# Side-chain swaps in a minibinder against a Bacillales cytosolic protein

The target is a cytosolic protein from Bacillales: MAKLKGVFKRFSQECETADKHQEKELETRYYKVSFDKVYDEVKRYFSGDGYEISSESKDHGEIMITRTKSPKMFLIATVVSTRPMHTALDLKASTDQMVVGGAYPKLKEEISACYQALAKEMREAEK

The starting binder is: SREVFEALKRPLEPIARDAAAEGLTGDELWLLMREYRSGLKSPSDQLIAFPASLEVVAEYEAAQ

The two are predicted to dock like this:
């Protein structure tokens, strides 16, 4: 059963992070900076080439992004202040396009790339 | 389009009415609307429902 579920995961059209996740690269990231700093750094990353911010609410800590390169993807960034100078970032990526070989690896790559880029800009924290 | 927007906004209205009856804050309503949006099967519908949620919570907070 676990092997079969792993095979079908490859074809999942969505990938999201969580505090408790079977894949370490998809665990929620925490940063030793303010909410405003994380929110602004996420916006800066998704203002780069190949992305378009579709909607956002700083009051609610959510940003909706469209990735315009093929395969087109939709991303949601959720930023939450957990305590002073301790801020969490969750990401979800999804696509409505069929990807040869399955979409999940590419969705996971996008999430991982974002976390790797942000790690250069902000100090990570423990949960 | 405006027609899709209104169709996705319409189900949020009873959620807001129930929230008002329970005395919830706008932030608590937002979490309920996020749950609604997460159940939508189409990513493009989720993108459209997000600004619809912004309108609903703004109307809710203005009525408080």
């Amino acid at each position: 059963m676990a092997k079969l579920k792993g095979v079908f995961k490859r074809f999942s059209q969505e990938c999201e992070t969580a505090d408790k996740h079977q894949e370490k690269e998809l665990e929620t990231r925490y940063y030793k900076v303010s909410f405003d700093k994380v929110y602004d750094e996420v916006k800066r990353y998704f203002s780069g080439d190949g992305y378009e911010i579709s909607s956002e609410s700083k009051d609610h800590g959510e940003i909706m992004i469209t990735r315009t390169k093929s395969p087109k993807m939709f991303l949601i960034a959720t930023v939450v202040s957990t305590r002073p100078m301790h801020t969490a970032l969750d990401l979800k990526a999804s696509t409505d396009q069929m990807v040869v070989g399955g979409a999940y690896p590419k969705l996971k790559e996008e999430i991982s790339a974002c976390y790797q880029a942000l790690a250069k800009e902000m100090r990570e924290a423990e949960k | 389009s405006r027609e899709v927007f209104e169709a996705l906004k319409r189900p949020l209205e009873p959620i807001a009415r129930d929230a008002a009856a329970e005395g919830l804050t706008g932030d608590e309503l937002w979490l309920l609307m996020r749950e609604y949006r997460s159940g939508l099967k189409s990513p493009s519908d989720q993108l459209i429902a997000f600004p619809a949620s912004l309108e609903v919570v703004a109307e809710y907070e203005a009525a408080q």

Every verdict on binding here, like every structure, comes from a computed prediction rather than a measurement.

1. Is any binding penalty predicted for swapping R to A at position 34 of the binder? Result: Yes, a penalty. In the starting design, R34 on helix 2 forms a salt bridge with target E62. Alanine has neither the charge nor the reach for this pairing, which may be why the variant has no reliable modelled position on the target.

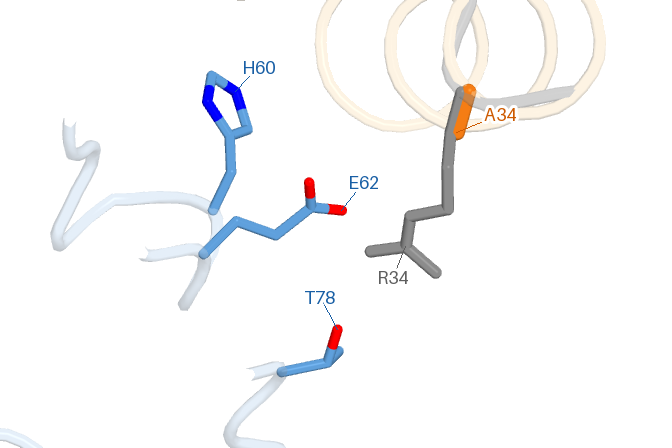
R to A at position 34, overlaid on the earlier design's pose near target H60, E62 and T78, with the old side chain gray, the new one orange and target residues blue. In every panel, a dashed line is a polar contact in that particular model; some don't hold up in repeat predictions, and the text doesn't count them.

2. With P to Q at position 51 and L to E at position 54, does predicted binding match, exceed or fall short of the current lead's? Result: It falls short. Both original residues lie on helix 3, where P51 grazes target S55 and L54 grazes target E56, S57 and H60. The variant's placement is uncertain. A new negative charge near target E56 could be repelled, though neither swap is tested alone.

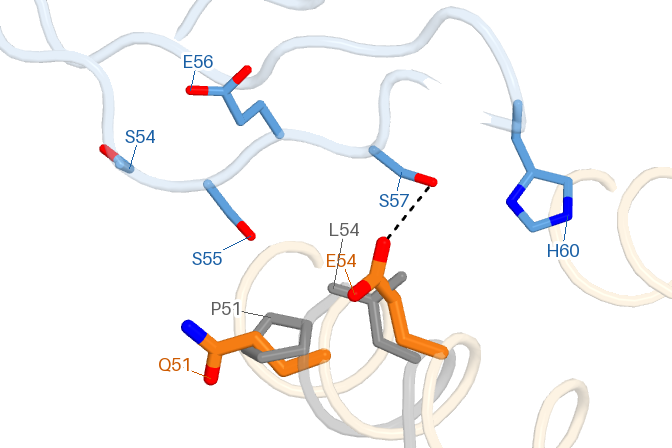
P to Q at position 51 and L to E at position 54, beside target S55, E56, S57 and H60.

3. In the computational model, do F to R at position 50 and P to V at position 51 tighten or loosen the complex? Result: They loosen it. Binder F50, on helix 3, rests across the target's strand residues S55, E56, S57, E62 and M64. No convincing bound arrangement remains after the swaps. Losing that broad ring is a likely cause, but the valine may contribute.

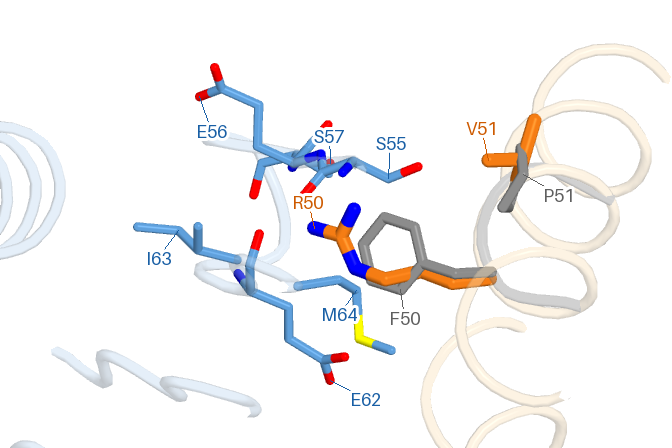
F to R at position 50 and P to V at position 51, overlaid on the earlier pose near target S55, E62 and M64.

4. Does D to N at position 27 carry a predicted binding penalty? Result: Yes, it does. Binder D27, on helix 2, only brushes H60 in a target loop. Asparagine keeps the size and removes the charge, and the variant cannot be placed with confidence. So faint a contact does little to explain the loss.

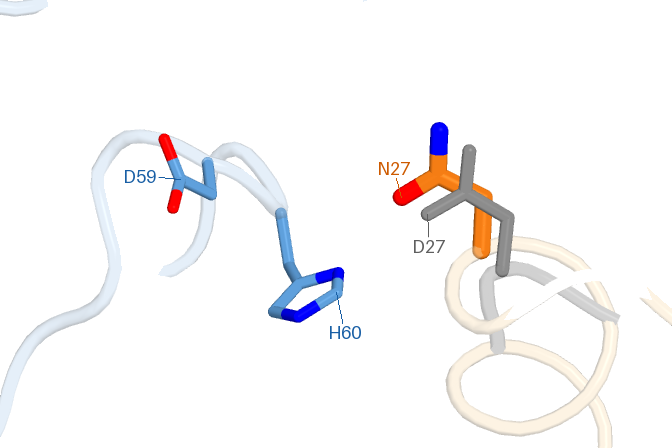
D to N at position 27, beside target D59 and H60.

5. Does the variant with R to N at position 37 retain, exceed or fall short of the current lead's predicted binding? Result: It falls short. Like R34, binder R37 reaches from helix 2 to make a salt bridge with target E62. The short, neutral asparagine probably cannot replace that attraction, and the model settles on no dependable complex.

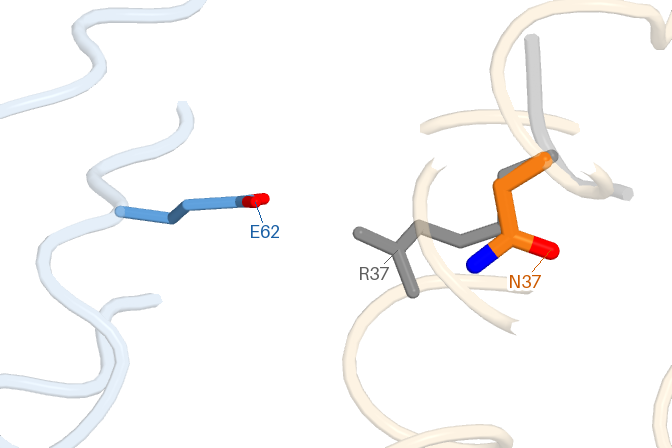
R to N at position 37, overlaid on the earlier pose near target E62.

6. Does L to Y at position 54 tighten or loosen the modelled complex? Result: It loosens the complex. Binder L54 makes only glancing contact with target E56, S57 and H60. A bulky, rigid tyrosine may fit poorly there, although the variant's position is too uncertain to show a clash.

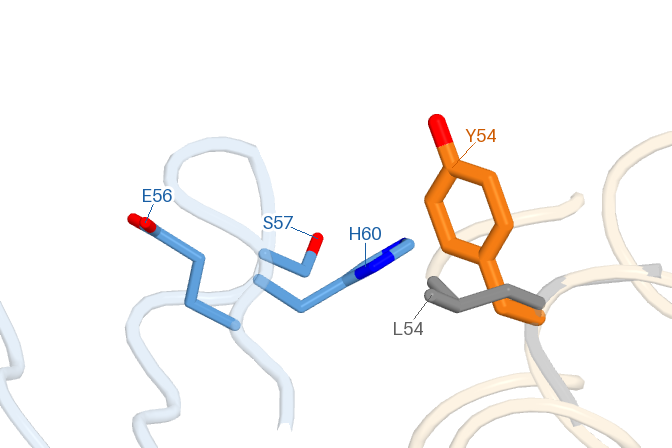
L to Y at position 54, overlaid on the earlier pose near target E56, S57 and H60.

7. Is a binding penalty expected from P to D at position 11 together with L to I at position 47? Result: Yes, a penalty. Binder P11, on helix 1, has no lasting contact with the target, while L47, on helix 3, sits against target M64 and F74. The variant has no trustworthy placement. Either an altered helix 1 or the different branching of isoleucine could be responsible.

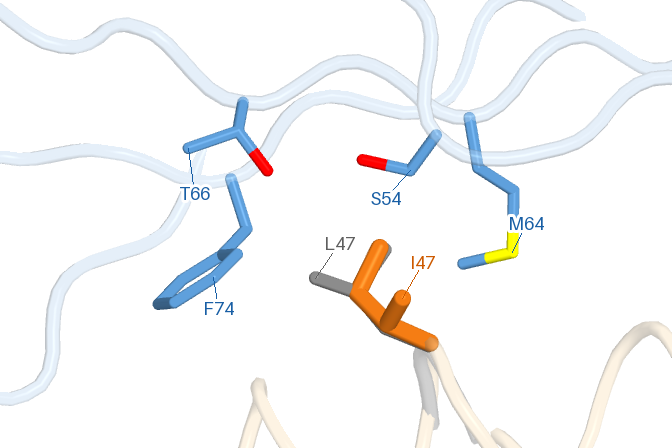
L to I at position 47, beside target S54, M64, T66 and F74.

8. With K to R at position 9 and L to K at position 47, does computed binding equal, exceed or trail the current lead's? Result: It trails, so the starting design remains the current lead. Binder K9, on helix 1, makes no steady target contact, and arginine preserves its charge. The other swap puts a charge where leucine meets the nonpolar target M64 and F74. That seems the likelier problem, but the swaps come together and yield no reliable complex to inspect.

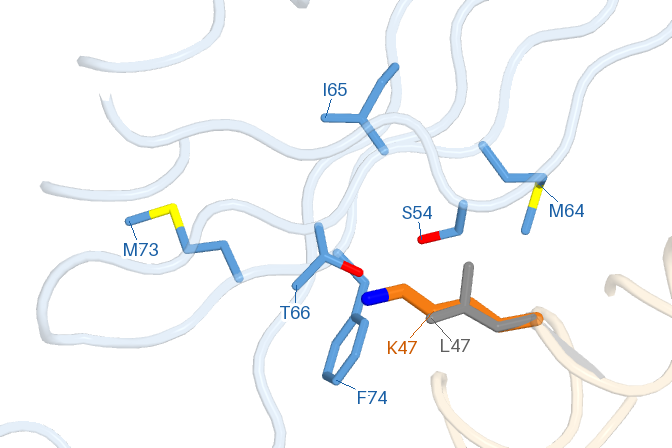
L to K at position 47, overlaid on the earlier pose near target S54, M64, T66 and F74.

9. In the model, do E to R at position 22 and D to N at position 27 tighten or loosen the complex? Result: They tighten it greatly, and both enter the current lead. Position 22, on helix 1, has no persistent target contact before or after, and N27 brushes target H60 as D27 does. Binder F50 even loses its packing against target S57, so the contacts do not explain the gain. Because N27 alone does worse in trial 4, R22 appears to matter, at least in this pairing. A less negative binder may better suit the acidic patch around target E56 and E62.

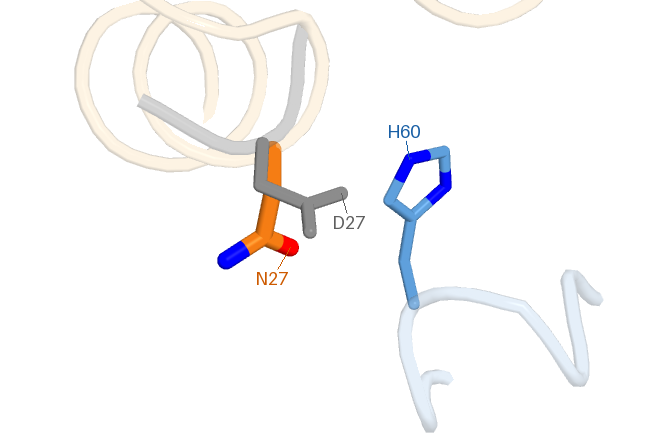
D to N at position 27, beside target H60.

10. Is there any predicted binding penalty from L to I at position 47 with P to N at position 51? Result: None; it is a bonus, and both swaps are carried forward. Binder I47 keeps the packing that leucine has against target S54, M64 and F74. N51 turns a faint touch on target S55 into a hydrogen bond, while binder R34 loses packing against target E62. The new bond, or the removal of a helix-straining proline, could explain the gain, but neither swap is isolated.

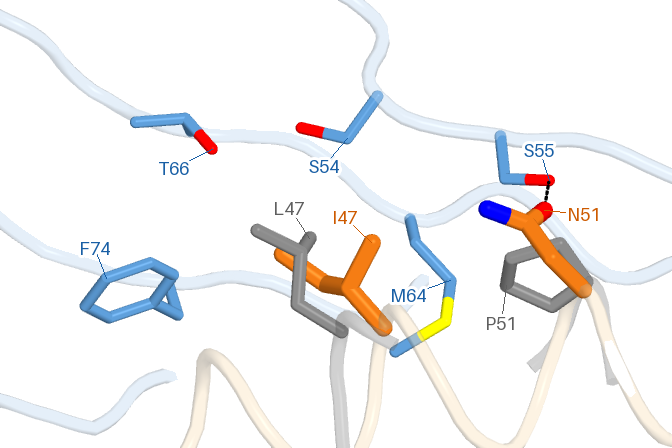
L to I at position 47 and P to N at position 51, beside target S54, S55, M64 and F74.

11. Does the variant with W to L at position 30 retain, exceed or fall short of the current lead's modelled binding? Result: It falls far short. Binder W30, on helix 2, lays its large ring system against target H60 and E62. With leucine, no credible bound position emerges, suggesting that nonpolar character alone cannot replace tryptophan's broad, flat surface.

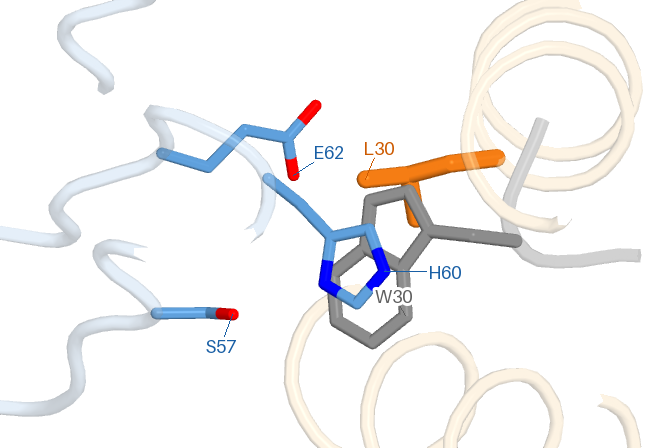
W to L at position 30, beside target S57, H60 and E62.

12. Does L to K at position 54 tighten or loosen the computed complex? Result: It tightens the complex, and K54 joins the current lead. Leucine only skims target S55, E56 and S57, whereas lysine hydrogen-bonds to S55 and to the backbone of E56. Binder W30 also gains packing against target S57. A long, flexible, positive donor seems to suit this polar edge, consistent with the poorer glutamate and tyrosine variants of the starting design.

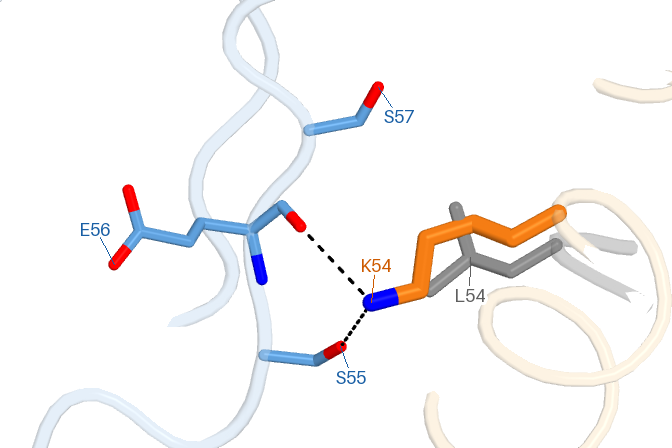
L to K at position 54, beside target S55, E56 and S57.

13. Does F to H at position 50 cost any predicted binding? Result: Yes, there is a penalty. Histidine gains hydrogen bonds to target S55 and E62 and still lies against S55, E56 and M64, but it gives up packing against S57 and E62. Binder K54 also loses its hydrogen bond to target S55. The new polar contacts apparently do not repay these losses.

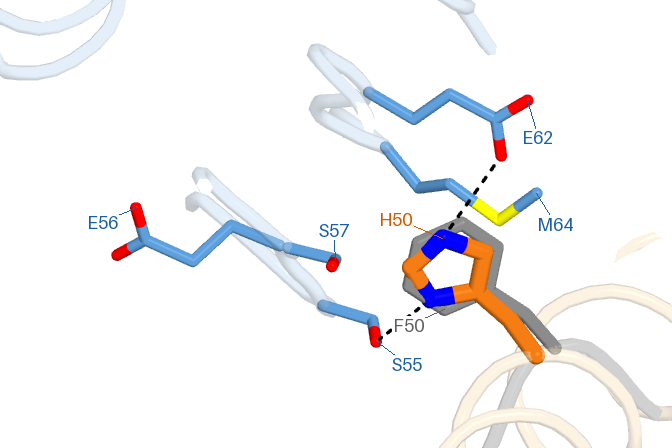
F to H at position 50, beside target S55, E56, S57, E62 and M64.

14. With Q to N at position 46 and F to R at position 50, does predicted binding match, exceed or fall short of the current lead's? Result: It falls far short. Binder Q46, on helix 3, leans on target F74, and F50 covers the strand surface around target M64. The variant cannot be placed reliably. As in trial 3, arginine at position 50 accompanies a loss, although shortening residue 46 may add to it.

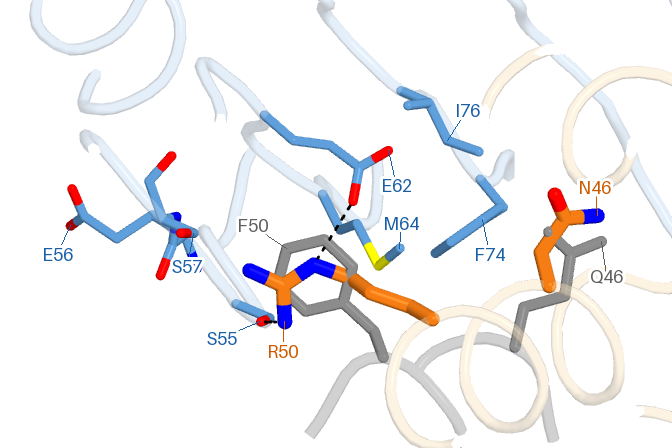
Q to N at position 46 and F to R at position 50, beside target S55, E62, M64 and F74.

15. In the model, does W to T at position 30 tighten or loosen the complex? Result: It loosens it greatly. In the current lead, W30 fits against target S57, H60 and E62 and hydrogen-bonds to E62. Threonine can also donate a hydrogen bond but is probably too small to span this surface, and no clear binding arrangement survives. Together with the leucine variant, this points to a need for the large ring.

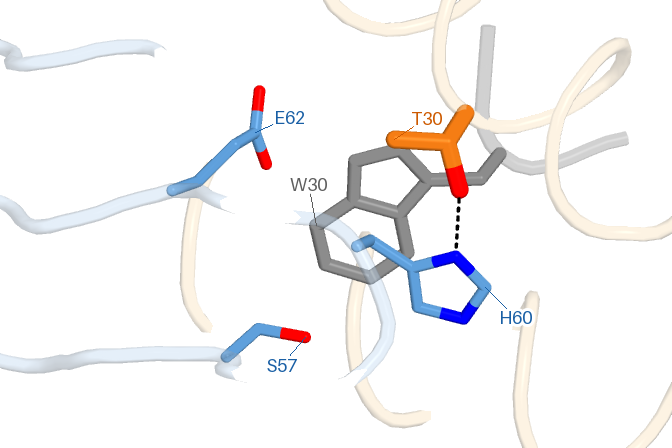
W to T at position 30, beside target S57, H60 and E62.

16. Is any binding penalty computed for Q to Y at position 46 with I to K at position 47? Result: Yes, a large one. Y46 keeps glutamine's contact with target F74, adds M64 and I76, and hydrogen-bonds to E62. K47 meets target M64 in place of S54 and F74. Elsewhere, binder R34 trades its salt bridge with target E62 for one with E16 and a hydrogen bond to T78, and binder L31 meets target V80. Binder W30 loses its contact with target S57, and N51 its bond to target S55. The interface appears to shift unfavorably despite the new contacts, perhaps because of the charge at position 47, though neither swap is tested alone.

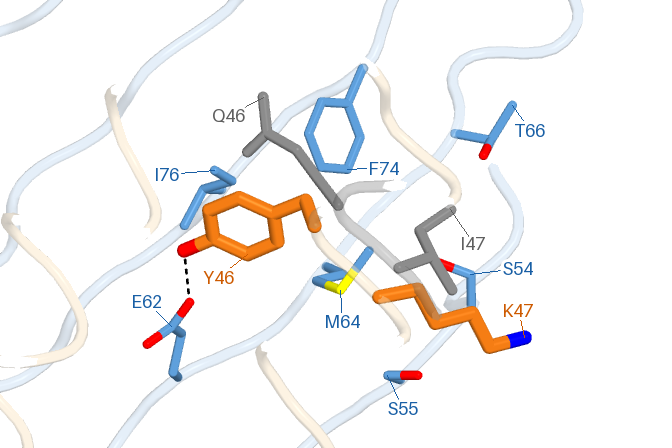
Q to Y at position 46 and I to K at position 47, beside target S54, E62, M64, F74 and I76.

17. Does the variant with R to L at position 34 keep, exceed or fall short of the current lead's predicted binding? Result: It falls far short. Leucine still rests against target E62 but cannot form arginine's salt bridge, and binder N51 and K54 both lose their hydrogen bonds to target S55. Taken with the alanine variant, this suggests that position 34 needs positive charge as well as bulk.

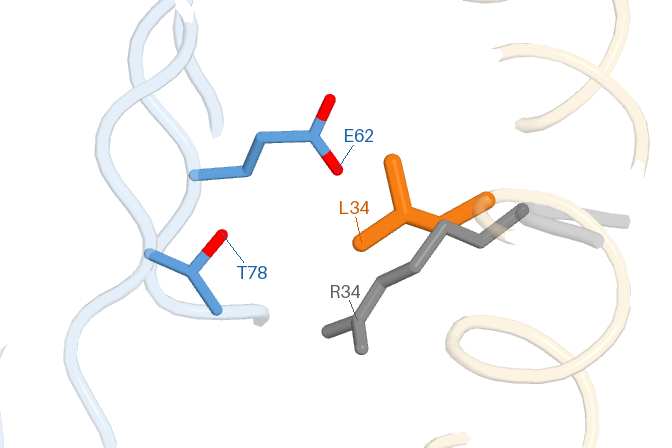
R to L at position 34, beside target E62 and T78.

18. Does V to A at position 57 tighten or loosen the modelled complex? Result: Neither; it is about the same, and the current lead keeps V57. Either side chain, on helix 3, only just reaches target H60, which probably explains the tolerance. Binder K54 gains packing against target S57 without evident benefit.

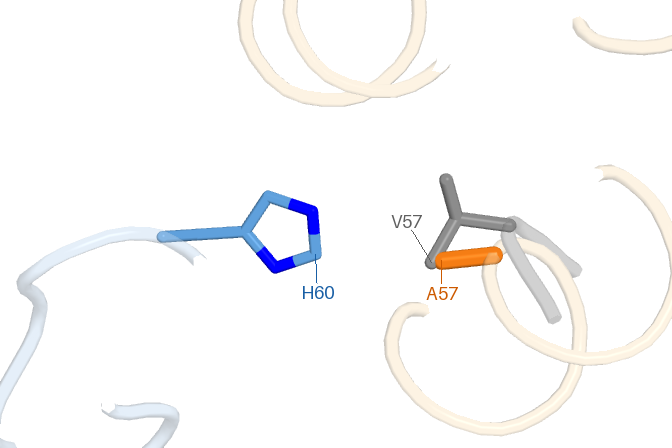
V to A at position 57, beside target H60.

19. Is a binding penalty predicted for Q to K at position 46 with F to H at position 50? Result: Yes, a large one. K46 preserves the contact with target F74. H50 hydrogen-bonds to target S55 and E62 and keeps phenylalanine's packing partners except S57. However, binder W30 loses its hydrogen bond to target E62, and K54 its bond to target S55, so histidine may be competing for those partners. The drop exceeds that for histidine alone in trial 13, suggesting that K46 adds a cost in this setting.

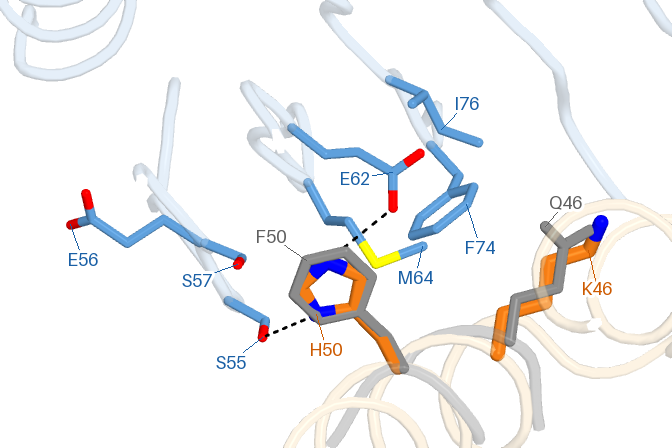
Q to K at position 46 and F to H at position 50, beside target S55, E62, M64 and F74.

The best design overall comes from trial 12 and is predicted to bind far better than the start. It carries E to R at position 22, D to N at position 27, L to I at position 47, P to N at position 51 and L to K at position 54.

Its sequence is: SREVFEALKRPLEPIARDAAARGLTGNELWLLMREYRSGLKSPSDQIIAFNASKEVVAEYEAAQ

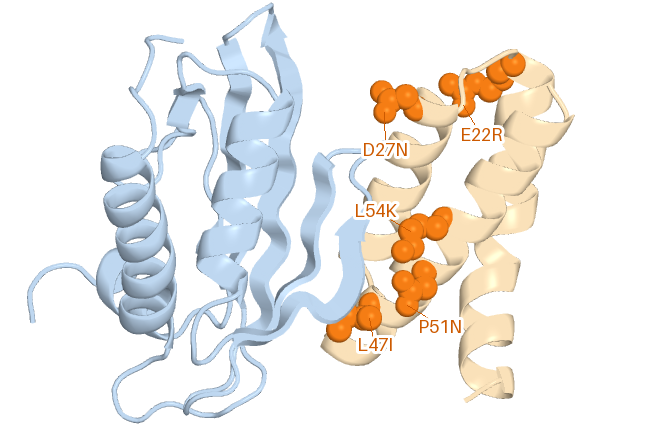
The whole final complex, with the target pale blue, the binder pale orange and the side chains that differ from the start as orange spheres.

The predictions favor a binder that surrounds target E62 from helix 2, with long, positive arginines at positions 34 and 37 and a tryptophan at position 30 that also covers target S57 and H60. On helix 3, they favor phenylalanine at position 50 across the target's strands, and a nonpolar side chain at position 47 that joins P43 and Q46 against target F74. Hydrogen-bonding side chains, N51 and K54, suit the polar edge at target S55 and E56. R22 paired with N27 is also favored, for reasons the contacts do not reveal.

The predictions disfavor shrinking W30, removing the charge at position 34 or 37, and making position 50 polar or charged. Variants with lysine at position 47, a replacement for Q46, or tyrosine or glutamate at position 54 also fare worse, though most of these carry a second swap. New contacts bring no predicted gain when they displace the existing bonds to target E62 and S55.